Side-chain substitutions in a minibinder against an alkaline shock protein

The target is an alkaline shock protein from Thermotogota, possibly a single domain of it: MKIMLEHGELEITVEALKKIVYLATVESYGTVGIGESRSFFERIFGGDKGIKIEELEDSSLNVDVYIEVEYGVNIKEVARNIADNVAHKLKTLAGCENLNITVHVVGIK

The starting design is a 72-residue minibinder: NEEFAGQEPNARIVLPNETIEVFIRKIPGGYEIVYFIDKKTGERITLRVRARSIFAAIRKVIRFAREESRAQ

Predicted structure:
Amino acid sequence: MKIMLEHGELEITVEALKKIVYLATVESYGTVGIGESRSFFERIFGGDKGIKIEELEDSSLNVDVYIEVEYGVNIKEVARNIADNVAHKLKTLAGCENLNITVHVVGIK
Amino acid sequence: NEEFAGQEPNARIVLPNETIEVFIRKIPGGYEIVYFIDKKTGERITLRVRARSIFAAIRKVIRFAREESRAQ
Repeated sequence: MKIMLEHGELEITVEALKKIVYLATVESYGTVGIGESRSFFERIFGGDKGIKIEELEDSSLNVDVYIEVEYGVNIKEVARNIADNVAHKLKTLAGCENLNITVHVVGIK
Repeated sequence: NEEFAGQEPNARIVLPNETIEVFIRKIPGGYEIVYFIDKKTGERITLRVRARSIFAAIRKVIRFAREESRAQ
């Protein structure tokens, strides 16, 4: 994520953004692991590997979060809470208004 | 820098007269922000600043970058 300065630029790396998204996810759902997408091998508990961030030319962010949920949780409520907290953290950090946040439930544990 | 060998920085600041690589690490009680400043004059400066959270740390980095830019 690039921020223009009066006499230069600041880049916040994708690795830093993933740390923010990871913490926002854990805050919203506790300690259930974050998994990879279906298109890769089954590394469901890869820490920040269950987070994909794409920065577009217009400074929009596409954020994909892959989670497992515990049996009996309200999946819709958990996913909404994660998406809302991730959006809040990213907006308050850099004033980003163009966020597309998708939470993928890849399994039940 | 041996301390962060092989790690990607968390931020980069590119200014007319200096470049800065920024690393954020967890420490007891919070986080430490380490700025490695390479001035075009050849000077190398290291600054260390504390933050209570990763979010607060990145806010401090953004403020620092803006202040350094205005000082150019």

The site combines a target strand around E9, L10 and E11, the neighboring loop at E6 and H7, and a helical surface that includes I20, L23 and L93. The binder's first strand pairs with the target strand through backbone hydrogen bonds, while its helix runs from the helical surface to the loop.

All structures and binding outcomes here come from computation, and none has been measured. Each trial alters the best design so far, called the template, and every substitution is in the binder.

Trial 1 combines R12P with L15V and is predicted to impair binding severely. In the template, binder R12 forms a backbone hydrogen bond and a salt bridge with target E11, while binder L15 only grazes the target. The variant cannot be placed reliably. Proline lacks an amide hydrogen and fits strands poorly, so disrupted pairing is a likely cause, although L15V may contribute.

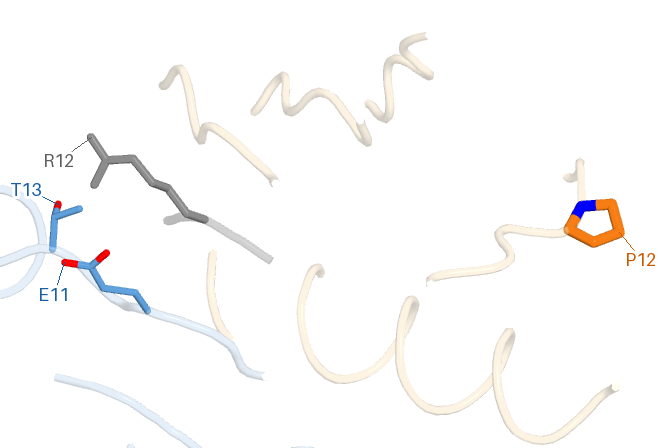
R12P is laid onto the template's pose near target E11 and T13, with the old side chain gray, the new one orange and target residues blue. Only one of the repeated predictions is pictured each time, with dashes for its possible hydrogen bonds; a bond that most other predictions lack is treated as absent in the text.

Trial 2, V14F with I62V, outperforms the template in silico. Binder F14 keeps the backbone hydrogen bond to target E9 and now also rests against that residue. The smaller binder V62 still meets target L10 but gives up I3 and I12, and binder I54 loses target L23. Better packing along the strand may outweigh these losses, but neither substitution is tested alone. Both enter the template.

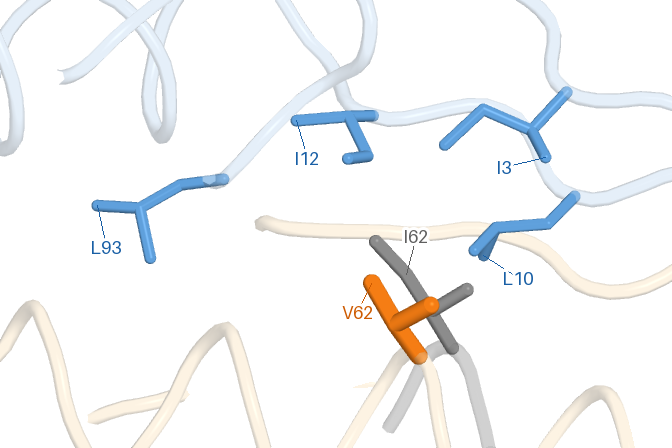
I62V is shown with target I3, L10, I12 and L93.

Trial 3 makes F14I, which is computed to be unfavorable. Isoleucine keeps the same kinds of contact with target E9, and binder I54 regains target L23, so the contacts do not explain the decline. Perhaps the broad ring covers E9 better than a short, branched side chain does. F14 stays.

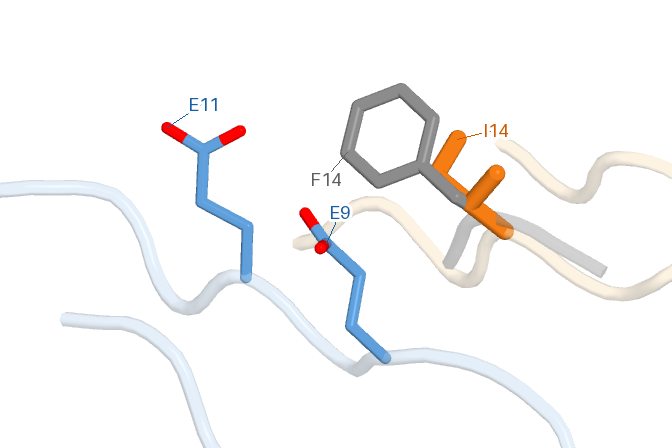
F14I is shown beside target E9 and E11.

In trial 4, A11K is predicted to be very harmful. Binder A11 lies in light contact with target L10, E11 and T13, and with lysine there the model finds no dependable arrangement for the complex. A long, charged side chain probably has no room so close to the paired strands.

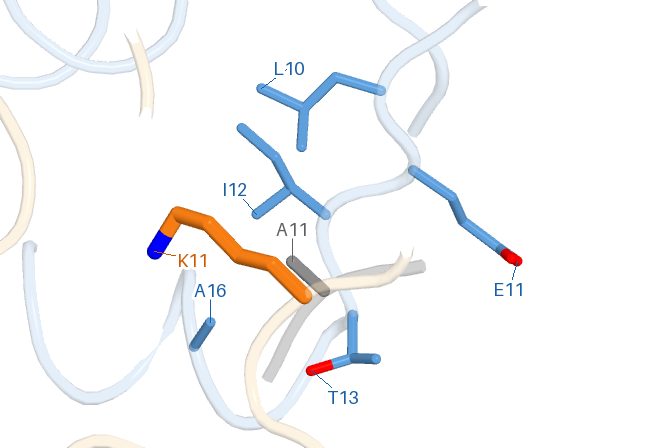
A11K is shown among target L10, E11, I12, T13 and A16.

Trial 5 pairs I13E with R70A, and the variant is far less likely to bind, by the model. Binder I13 had brushed target L5, E9 and L10, and binder R70 had just reached target E6. The new binding geometry is uncertain. Placing a carboxylate beside leucines and another glutamate is plausibly the larger problem, though the two effects are not separated.

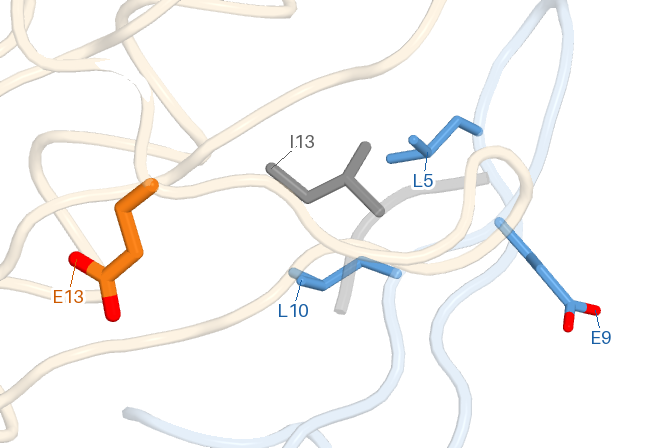
I13E is laid onto the template's pose near target L5, E9 and L10.

Trial 6, P16Q, underperforms in silico. Binder P16 sits against target H7, whereas glutamine hardly reaches it. Elsewhere, binder F55 loses target E27 and binder R59 loses target L93, although binder I54 gains target L23. Proline may supply both a compact surface for the histidine and a stiff loop to hold it in place.

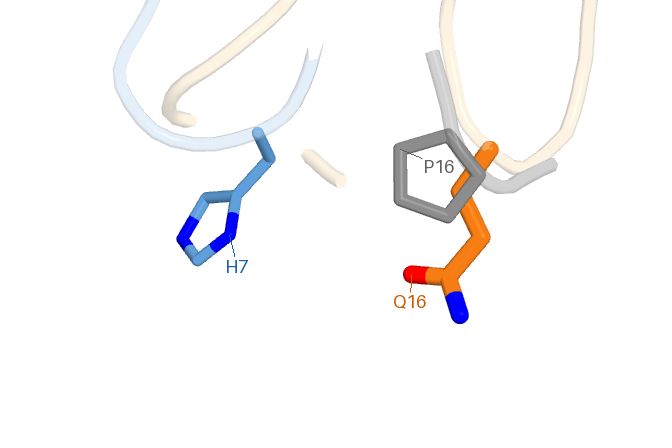
P16Q is shown next to target H7.

Trial 7 introduces P9V and R66Y, a pair predicted to be harmless but no improvement. Binder position 9 bonds to target T13 through its backbone, which valine does too. Binder R66 had skimmed target I3 and L5, and tyrosine skims only L5. Neither original side chain appears essential, and the template is unchanged.

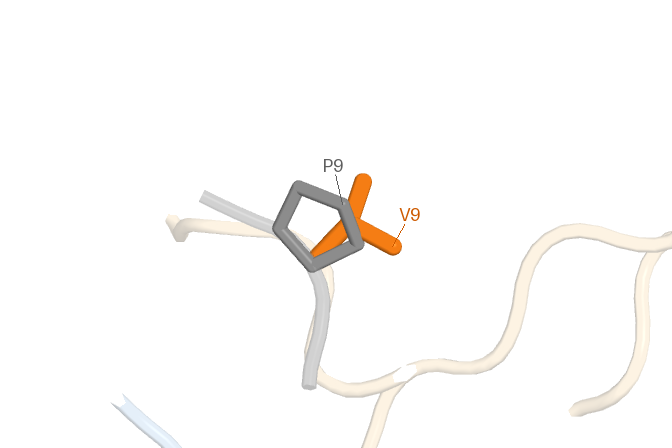
P9V is shown with no target residue close enough to draw.

In trial 8, A65G and S69T together are predicted to impair binding. Binder A65 nestles against target L5 and L10, while glycine keeps only a faint contact with L5. Binder T69 lies against target L5, E6 and H7 but lacks the serine's hydrogen bonds to the E6 and H7 backbone. Binder Q72 also loses target H7. Lost packing, lost hydrogen bonds and glycine's tendency to loosen helices could all contribute.

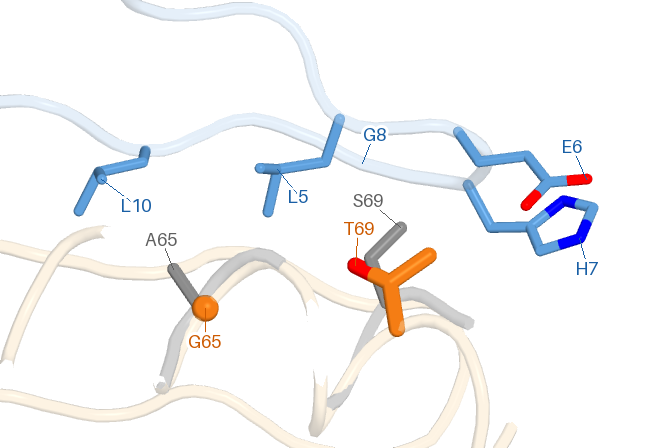
S69T and A65G are shown with target L5, E6, H7, G8 and L10.

Trial 9, A11G with V62A, is computed to be strongly unfavorable. Both substitutions withdraw from target L10: binder position 11 loses its light touch, and position 62 goes from packing to marginal contact. This may leave a hollow around the leucine, and glycine may also make the strand more flexible. The share due to each is unknown.

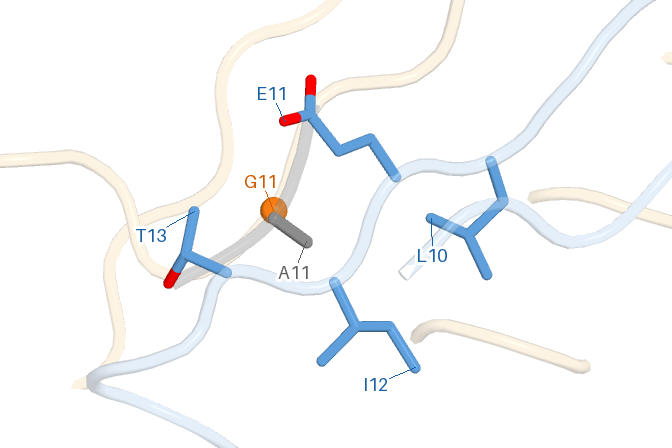
A11G is shown with target L10, E11, I12 and T13.

Trial 10 makes R59E and R66M, which are predicted to be harmful together. Binder position 59 still leans on target L93, and position 66 remains peripheral, near target L5. The contacts offer little explanation. One possibility is that removing two positive charges and adding a negative one suits this glutamate-rich site poorly.

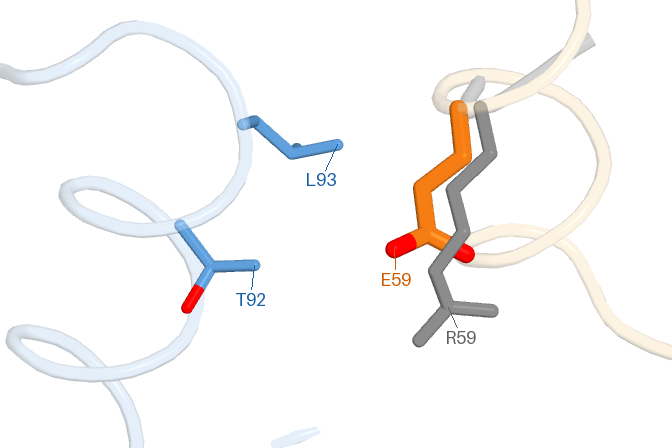
R59E is shown near target T92 and L93.

With E8W and I24V, trial 11 underperforms the template in silico. Tryptophan at binder position 8 engages target E15 no more than glutamate did, so its large ring probably finds little to cover. Binder position 24 goes from a glancing contact with target K19 to a backbone hydrogen bond. These contacts leave the decline unexplained.

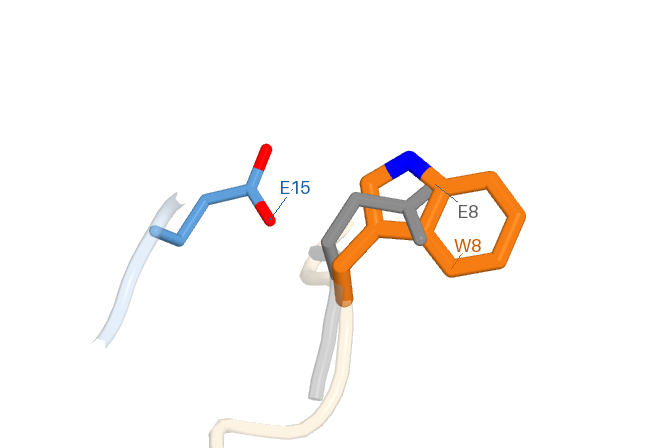
E8W is shown beside target E15.

Trial 12 combines L15S and R66W, giving a design that is less likely to bind, by the model. Binder W66 settles against target L5 and E6, more contact than arginine made, and binder R70 gains a salt bridge to E6. Binder S15, however, loses the leucine's light contact with target L5. Losing a hydrophobic strand residue, which may also support the binder's fold, could outweigh the gains.

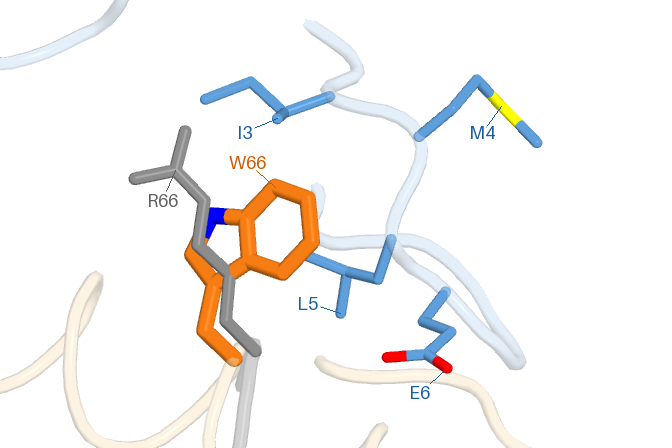
R66W is shown with target I3, M4, L5 and E6.

In trial 13, V49R is predicted to be helpful. Position 49 lies on the binder's fourth strand, and neither residue makes lasting contact with the target. The helix contacts shift nonetheless: binder I54 gains target L23, binder I58 gains target A16, and binder F55 trades target L23, A24 and E27 for T92. The benefit seems indirect, perhaps arising from overall charge or the seating of the helix. R49 joins the template.

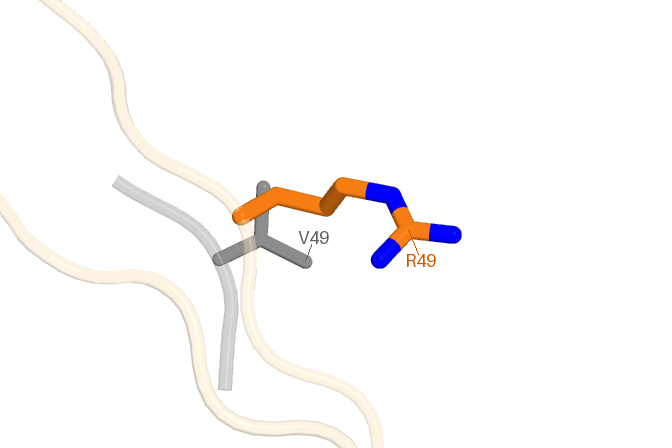
V49R is shown with no target residue within drawing range.

Trial 14, Y31W with I54L, is computed to be about neutral. Binder W31 reaches target L23, where tyrosine had no stable contact, and binder L54 adds target I20 to K19 and L23. Meanwhile, binder F55 swaps target T92 for L23, and binder I58 loses target A16. The gains and losses may cancel, and neither substitution is kept.

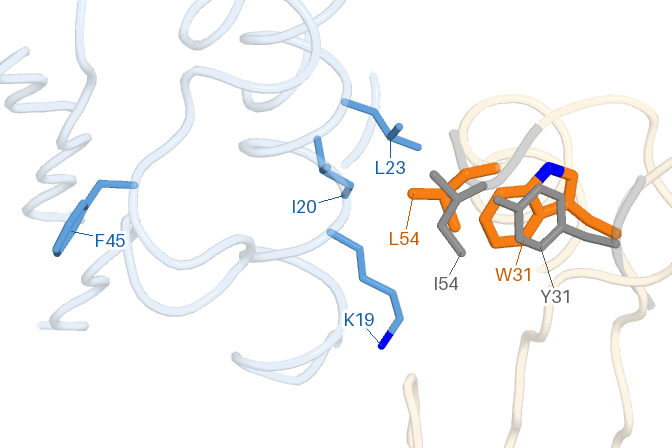
I54L and Y31W are shown with target K19, I20, L23 and F45.

Trial 15 makes F14R and I54F, which together are predicted to improve binding. Binder R14 retains the backbone hydrogen bond to target E9 and adds salt bridges to E9 and E11. Binder F54 spreads across target A16, K19, I20 and L23, where isoleucine met only K19 and L23. Nearby, binder F55 recovers target L23 and A24 while leaving T92, and binder I58 loses target A16 and I20. Charge pairing and aromatic coverage are both plausible contributors, and both substitutions enter the template.

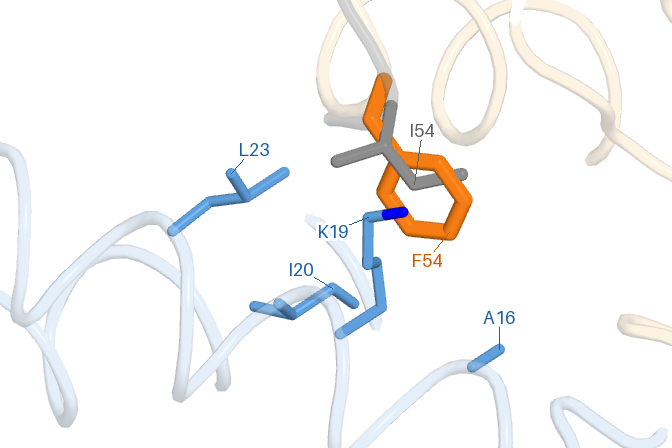
I54F is shown against target A16, K19, I20 and L23.

Trial 16, N10L with R14D, performs about as well as the template in silico. Binder L10 keeps the backbone bonds to target T13 and adds contact with target A16, which binder F54 loses. Binder D14 preserves strand pairing but forfeits the salt bridges and puts a negative charge near target E9. Either the leucine compensates or those bridges matter less than they appear to. The template stays as it is.

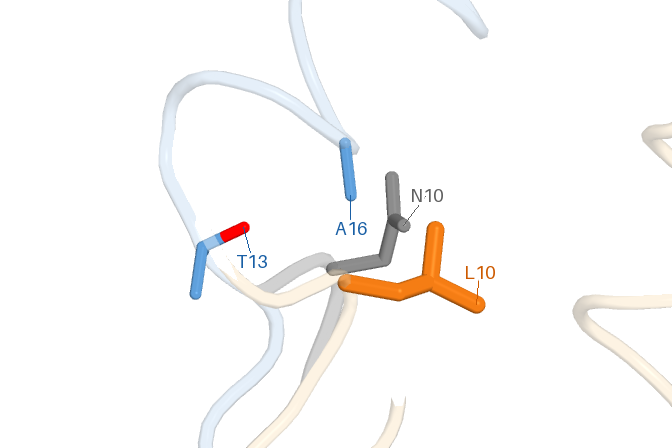
N10L is shown with target T13 and A16.

The best design overall comes from trial 15. It carries V14R, V49R, I54F and I62V, far outperforms the start in silico, and has a confidently predicted interface.

Its sequence is: NEEFAGQEPNARIRLPNETIEVFIRKIPGGYEIVYFIDKKTGERITLRRRARSFFAAIRKVVRFAREESRAQ

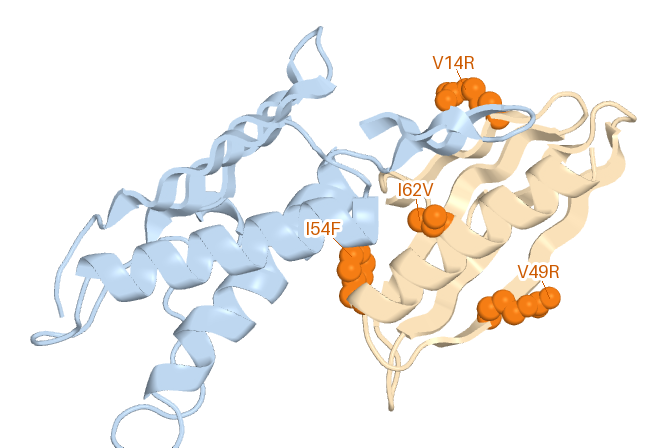
The final complex is shown with the target pale blue, the binder pale orange and the side chains that differ from the start as orange spheres.

Against this target, the predictions favor a binder strand whose positions 10, 12 and 14 pair with the backbone of target T13, E11 and E9. Along it, they favor alanine at binder position 11 and hydrophobic residues at 13 and 15, followed by proline at 16 against target H7. Binder position 14 is more permissive: phenylalanine beats isoleucine and the best design has arginine, but a positive charge is not shown to be necessary.

On the binder helix, the favored design has aromatic residues at 54 and 55 over target I20 and L23, with binder I58 and R59 against target L93. Valine at 62 and alanine at 65 cover target L10, and serine at 69 hydrogen-bonds to the target loop. Away from the interface, arginine is preferred to valine at binder position 49.

The predictions argue most directly against lysine at binder position 11 and glutamine at 16. Paired substitutions also caution against proline within the pairing strand, polar residues at 13 or 15, glutamate at 59, and trimming the side chains around target L10 to glycine or alanine. Extra contacts at the rim do not reliably improve predicted binding, so the strand pairing and the hydrophobic packing beside it are the features to preserve first.